Replacements in a minibinder against a DUF386 domain-containing protein

The target was a DUF386 domain-containing protein from Eubacteriales.

Target sequence: MCQILKKNTGKRFVGNWFVLENLQNNEVKDMIYDEIINAGQYRGVHPGIDRVLEEMQKFTPDNYPKERLSLDGDNLFLLFGNYETHSPEGALTEAHQQYIDVMYMVEGTETIYVKPVSRMQKVTKPYDPSIEALLGETDADATPVRLEAGCFIVLFPQDAHAPACYAEGPAAVKKIIGKVRI

Starting binder sequence: MSEEFIEFLRKMAEYLRKGKKEEAKKLMKEKGLDALDFADVVKEIKKAGYKVDIGFTSEFISFLQQ

The two are predicted to dock like this:
């Protein structure tokens, strides 16, 4: 449901759109959360995101790869997550600098806690290119985003996130993660 | 570098390359290492001459929390 997106940027957000300023100047982009059937509304945000959203729709729970799928070497690829959700207690929040994350839930549900990286209260590991990540504690005021089957989320470098958390206990998920190099 | 540590790095590199996430997680746990230690493990694997796929290391950090 799109209501959570209103809180993520500190800006008013109506419906399933992103700030048009991002398209015009390419400098500021809000995270995106929507149903995959609405992916066409975001065409033009980034050609890599466009392609990942198109490719992700080709997979089902019964046709779910075990190995990554490269669309353009390390510049554009899909990871096929197949795991159980974990407790949000003590969960690590991560942020990236070289890649945009596009996550699409094929089967199952997880909660992702999102907060602007600039507002993280405790960074435990500063950004390290060897793992392409900054790590820190998940703040109590982070915004919970429920990623349900048929929905996708786009997380830009400023969108620190703690993915794969459960609400009511461990549950299996199949989640595609598209990596789009900036 | 101790013989035990060298073997740890070899096994970790092999498991990560082959996508054997459960085995890699178990090996990390046996050594008392967690997601915060993983960046240092990757650095040592690279120093030992093994390759590490950056895409899988990103996914593996989340998996270590499962």
């Amino acid at each position: 449901m799109c209501q959570i997106l209103k809180k993520n940027t500190g800006k008013r957000f109506v419906g399933n759109w992103f700030v048009l300023e991002n398209l015009q100047n390419n400098e500021v982009k809000d995270m995106i959360y929507d149903e995959i059937i609405n992916a066409g509304q975001y065409r033009g945000v980034h050609p890599g995101i466009d392609r990942v959203l198109e490719e992700m729709q080709k997979f089902t729970p019964d046709n779910y790869p075990k190995e990554r799928l490269s669309l353009d070497g390390d510049n554009l690829f899909l990871l096929f997550g197949n795991y159980e959700t974990h407790s949000p207690e003590g969960a690590l929040t991560e942020a990236h600098q070289q890649y945009i994350d596009v996550m699409y839930m094929v089967e199952g549900t997880e909660t992702i806690y999102v907060k602007p990286v600039s507002r993280m209260q405790k960074v435990t590991k500063p950004y390290d290119p060897s793992i392409e990540a900054l790590l820190g504690e998940t703040d109590a005021d982070a915004t919970p985003v429920r990623l349900e089957a048929g929905c996708f989320i786009v997380l830009f470098p400023q969108d620190a996130h703690a993915p794969a958390c459960y609400a009511e206990g461990p549950a299996a998920v199949k989640k595609i993660i598209g990596k789009v190099r900036i | 570098m101790s013989e035990e540590f060298i073997e740890f790095l070899r096994k970790m590199a092999e498991y990560l390359r082959k996508g054997k996430k459960e085995e890699a997680k178990k090996l990390m746990k046996e050594k008392g290492l967690d997601a915060l230690d993983f960046a240092d493990v990757v650095k040592e694997i690279k120093k030992a001459g093994y390759k590490v796929d950056i895409g899988f290391t990103s996914e593996f950090i989340s998996f270590l929390q499962q």

All structures and binding effects described here were computed, not measured.

1. The first candidate introduced A35G into the starting binder, which served as the template. A35, in helix 3, only grazed target L92 and L135. The binder bearing A35G was predicted to engage the target less tightly than the template did. It could not be placed with confidence, so its contacts were unknown; glycine may have made the helix less stable.

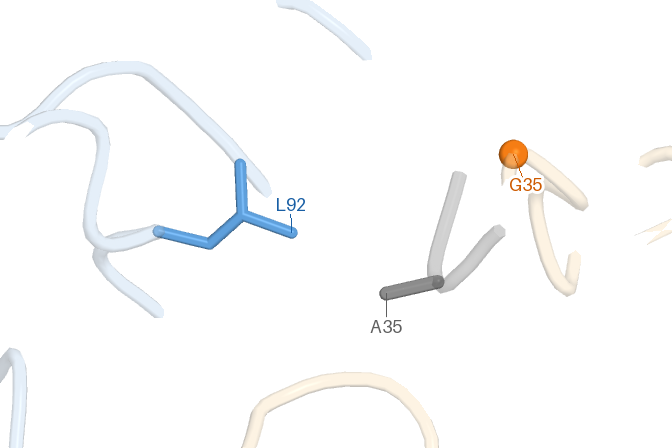
A35G laid onto the earlier pose near target L92, with the old side chain gray, the new one orange and target residues blue. Only one of the repeated predictions is pictured each time, with dashes for its possible hydrogen bonds; the description keeps to bonds found in a majority of the models.

2. T57V replaced a helix 4 threonine that lay lightly against target S130 and I131. Predicted binding was roughly preserved, and the template stayed. Valine packed against target I131, but binder D40 lost its salt bridge to target K125. The small nonpolar gain may have been offset by such losses elsewhere.

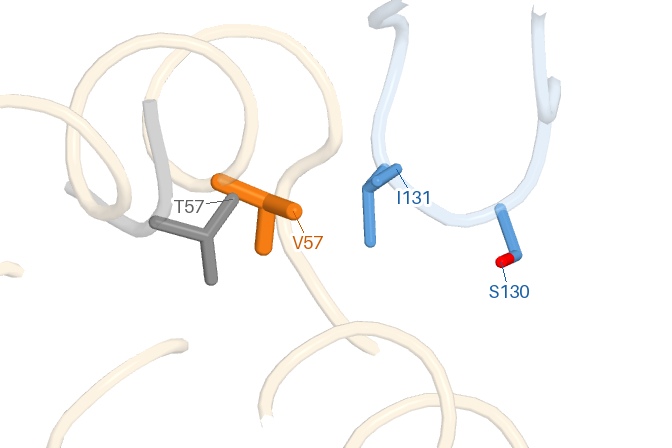
T57V beside target S130 and I131.

3. S58W changed a helix 4 serine that hydrogen-bonded to target K179. The computed outcome for binding was an improvement, and this candidate became the template. Tryptophan lay against target H96, Y99, E132 and K179 and hydrogen-bonded to the backbone of I131 and E132. It probably filled space that the small serine had left empty.

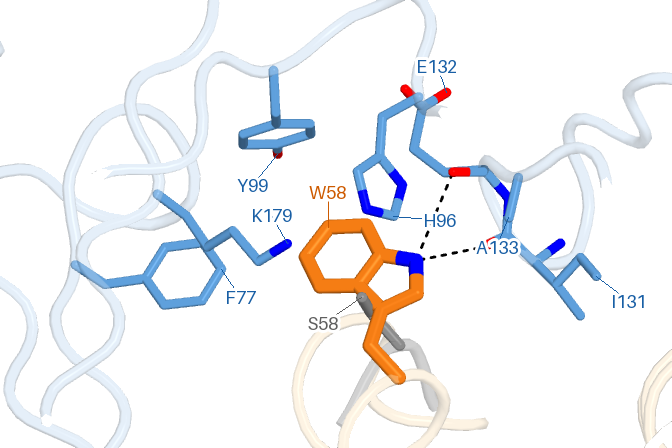
S58W among target H96, Y99, I131, E132 and K179.

4. The binder was next altered by Q65N, where the helix 4 glutamine rested on target H86 and L92 and hydrogen-bonded to the L92 backbone. Its predicted grip on the target loosened. Asparagine still touched target L92 but gave up both H86 and the hydrogen bond. One methylene shorter, it probably could not put its amide in the same place.

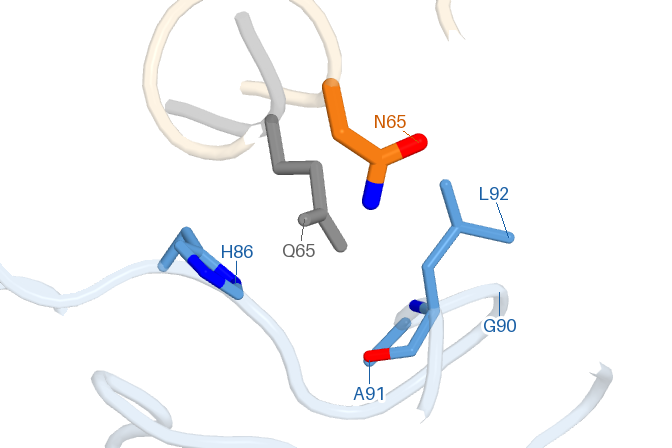
Q65N near target H86 and L92.

5. W58L exchanged the tryptophan that contacted target H96, Y99, I131, E132 and K179. Following this replacement, the modelled complex was far more stable, and L58 was carried forward in the template. The pose shifted, leucine settled against target F77, Y99 and E132, and binder F38 regained its contact with target I131. The site seemed to favor a medium-sized hydrophobic side chain, even at the cost of tryptophan's hydrogen bonds.

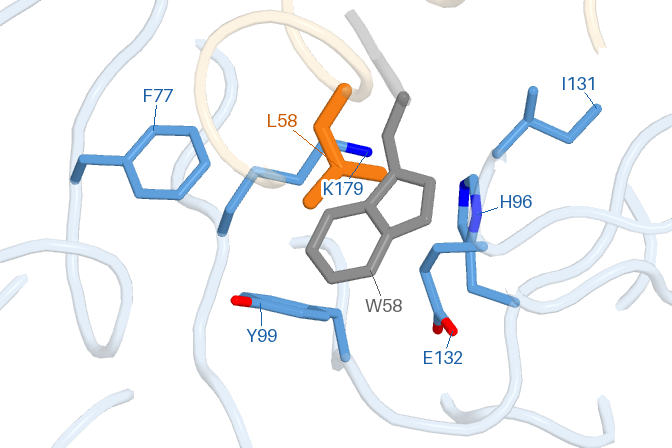
W58L with target F77, H96, Y99 and E132, the old binder laid onto the new pose.

6. F56Y added a hydroxyl to a helix 4 ring that leaned on target R68. The binder bearing it was predicted to engage the target less tightly than the template did. Tyrosine stayed on target R68, hydrogen-bonded to its backbone and reached L79, while binder L36 lost target T124 and binder I54 lost target Y99. Accommodating the longer side chain may have disturbed packing elsewhere.

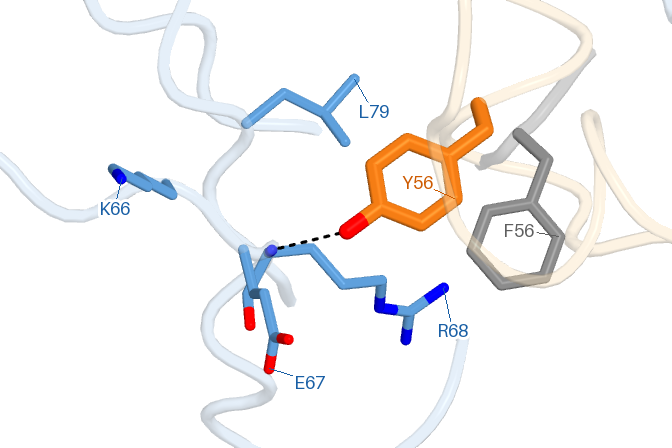
F56Y near target R68 and L79, the old binder laid onto the new pose.

7. V42D put a charge in helix 3 where valine packed against target S130 and I131. Predicted binding was greatly diminished. Aspartate hydrogen-bonded to target S130 and still touched I131, but binder A39 and K43 lost their packing against the same loop. A carboxylate next to an isoleucine probably cost more in lost hydration than the hydrogen bond repaid.

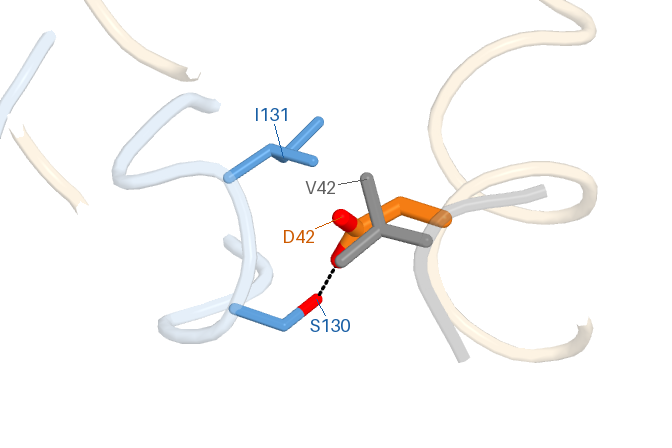
V42D against target S130 and I131.

8. E59T changed a helix 4 glutamate that formed a salt bridge with target R68 and packed against R68 and L79. The computed outcome was a steep decline in binding. Threonine kept only target L79, and binder D53 paired with target R68 instead. The loss of a well-placed negative charge was the likely cause.

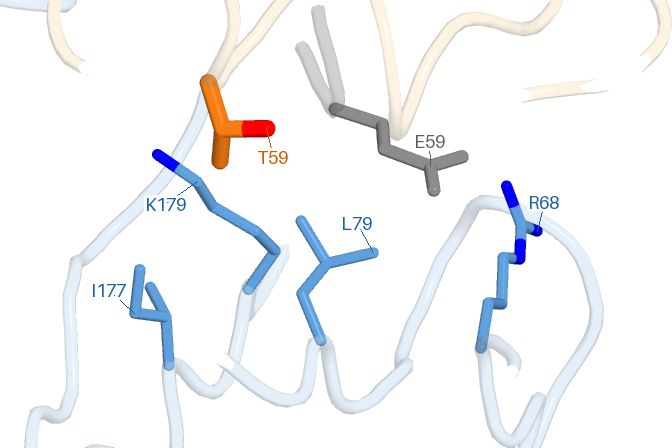
E59T near target R68 and L79.

9. The binder was altered by F38M, at a helix 3 phenylalanine resting on target I131. Its predicted grip became much looser. Methionine only brushed target I131, and in helix 4, binder G55 and F56 lost target R68 while binder L58 lost target F77. The rigid ring may have both covered the isoleucine and helped to position the neighboring helix.

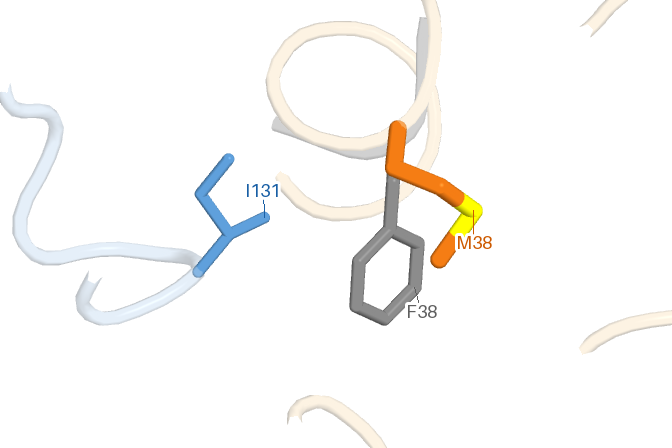
F38M beside target I131.

10. Q66V replaced the binder's last residue, which lay against target Y83. Following this replacement, the modelled complex was less stable. Valine also packed against target Y83, so the local contacts did not explain the result. Farther away, the salt bridge between binder E59 and target R68 disappeared, which may have contributed.

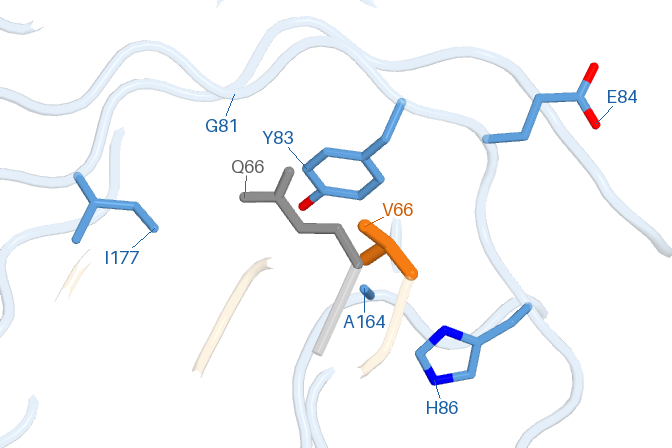
Q66V near target Y83 and H86.

11. L58T replaced the leucine seated against target F77, Y99 and E132. The binder bearing L58T was predicted to engage the target far less tightly than the template did. The pose shifted, and threonine retained only target E132. It was probably too short and too polar to pack against the aromatic rings.

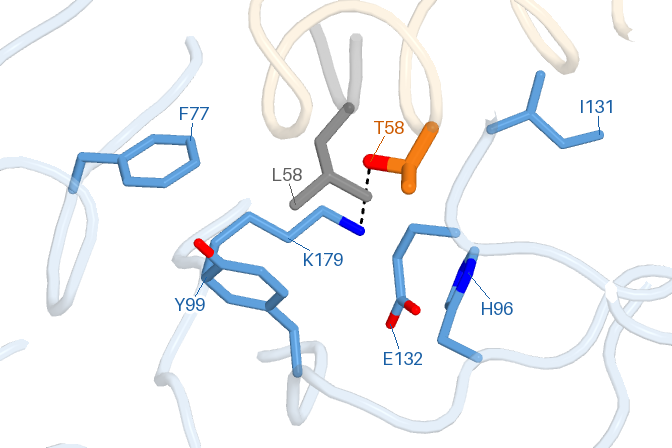
L58T among target F77, Y99 and E132.

12. F56Q exchanged the phenylalanine lying on target R68 for a flexible polar residue. Predicted binding was enhanced, and this candidate became the template. Glutamine made only faint contact with target R68, while binder Q65 gained packing and a hydrogen bond with target E94. That bond had also appeared with Q66V, so the contacts did not fully explain the gain. Taken with F56Y, the result suggested that an aromatic ring here hindered the overall fit.

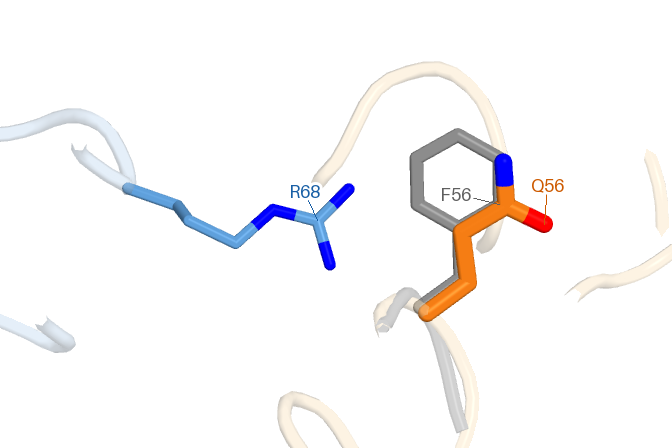
F56Q beside target R68.

13. L58S restored the starting serine in place of the leucine that contacted target F77, Y99 and E132. The computed outcome was a sharp decline in binding. Serine merely skimmed target I131, E132 and K179, and binder V42 and K43 lost their packing on target S130. As with threonine, a small polar side chain apparently left the site unfilled.

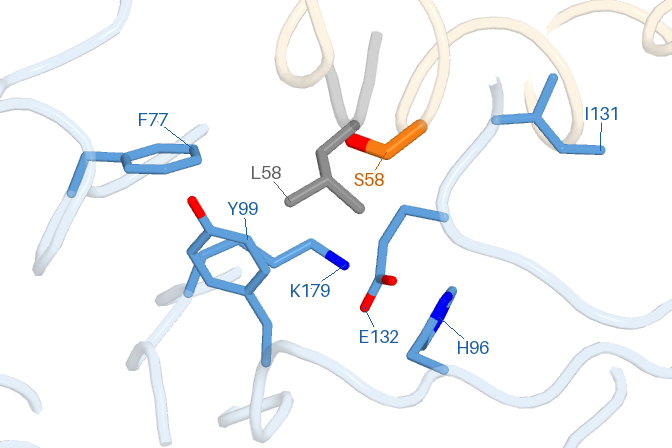
L58S with target F77, Y99, I131, E132 and K179.

14. The binder was altered by I54L, early in helix 4, where isoleucine touched target D74 and E132. Its predicted grip stayed about as it was, and the template was retained. Leucine packed against target Y99 instead, and the backbone of binder G55 gained a hydrogen bond to target D74. The two isomers appeared to offer different contacts of similar worth.

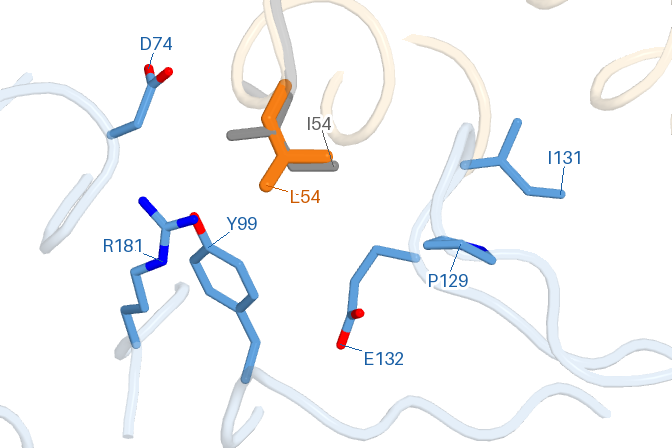
I54L near target D74, Y99 and E132.

15. G55D added an acidic side chain to a helix 4 glycine whose backbone hydrogen-bonded to target R68. Following this replacement, the modelled complex was less stable. Aspartate packed against target R68 and F77 and formed a salt bridge with R68, but it also sat close to target D74. Repulsion between the carboxylates probably outweighed the new ion pair.

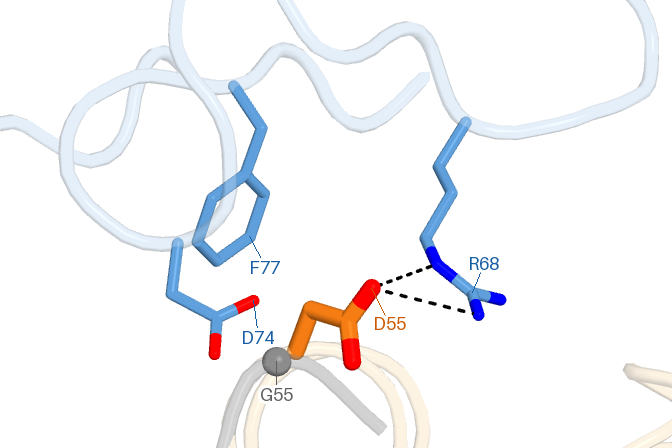
G55D among target R68, D74 and F77.

16. E59Q neutralized the glutamate that paired with target R68 and lay against L79. The binder bearing it was predicted to engage the target much less tightly than the template did. Glutamine kept target L79 but not R68, and binder D53 again took up the salt bridge without making good the loss. Since glutamine is nearly the same shape as glutamate, this pointed to the charge itself, in agreement with E59T.

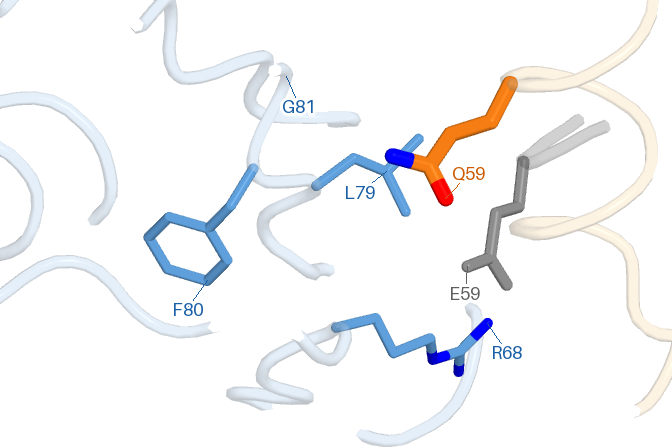
E59Q near target R68 and L79.

17. G55N placed a neutral amide on the glycine whose backbone bonded to target R68. Predicted binding was essentially preserved, and the template was unchanged. Asparagine packed against target R68 and F77, as aspartate had, but hydrogen-bonded to D74. There seemed to be room for a side chain here, which supported charge as the reason for the G55D result.

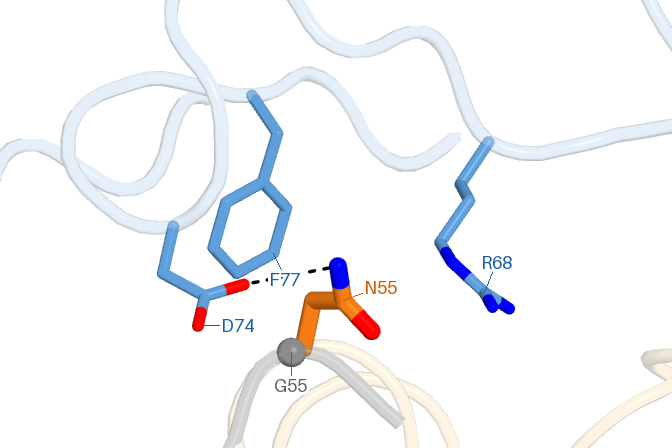
G55N among target R68, D74 and F77.

18. A39S added a hydroxyl to a helix 3 alanine that touched target D128 and I131. The computed outcome for binding was no appreciable change, and the replacement was not kept. Serine held the same contacts without forming a new hydrogen bond to the target, so either small residue appeared to fit.

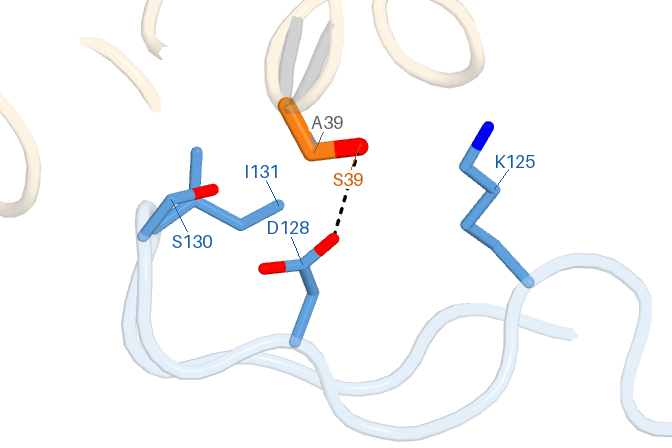
A39S beside target D128 and I131.

The best design was the template established by candidate 12. It carried F56Q+S58L relative to the starting binder and was predicted to bind far better.

Final binder sequence: MSEEFIEFLRKMAEYLRKGKKEEAKKLMKEKGLDALDFADVVKEIKKAGYKVDIGQTLEFISFLQQ

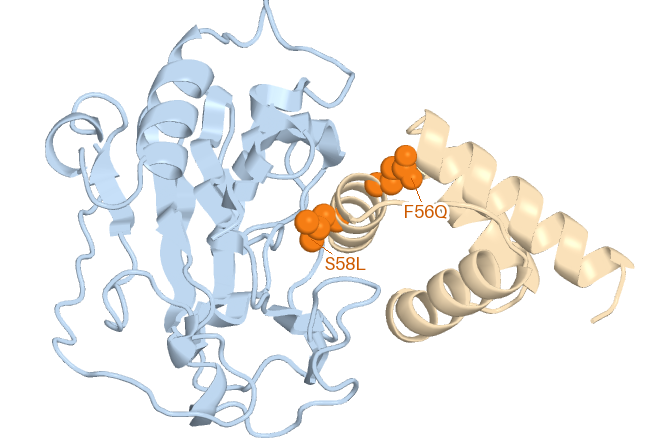
The whole final complex, with the target pale blue, the binder pale orange and the side chains that differ from the start shown as orange spheres.

Overall, the predictions favored a binder that held the target with helices 3 and 4. In helix 4, position 58 needed a substantial hydrophobic side chain against target F77, Y99 and E132: leucine did better than tryptophan, and serine and threonine fell far short of leucine. Position 59 needed glutamate's charge opposite target R68. Glutamine was preferred to an aromatic ring at 56, to the shorter asparagine at 65, near target H86, L92 and E94, and to valine at 66, beside target Y83.

In helix 3, the predictions favored phenylalanine at 38 and nonpolar valine at 42 around target I131. Binder L36, on target L92, T124, K125 and L135, and binder K43, paired with target D128, also contributed contacts but were never varied. The binder tolerated serine at 39, leucine at 54, asparagine at 55 and valine at 57 without a predicted gain. The models argued against glycine at 35, against removing the charge at 59, and against adding a carboxylate at 42, beside target I131, or at 55, beside target D74.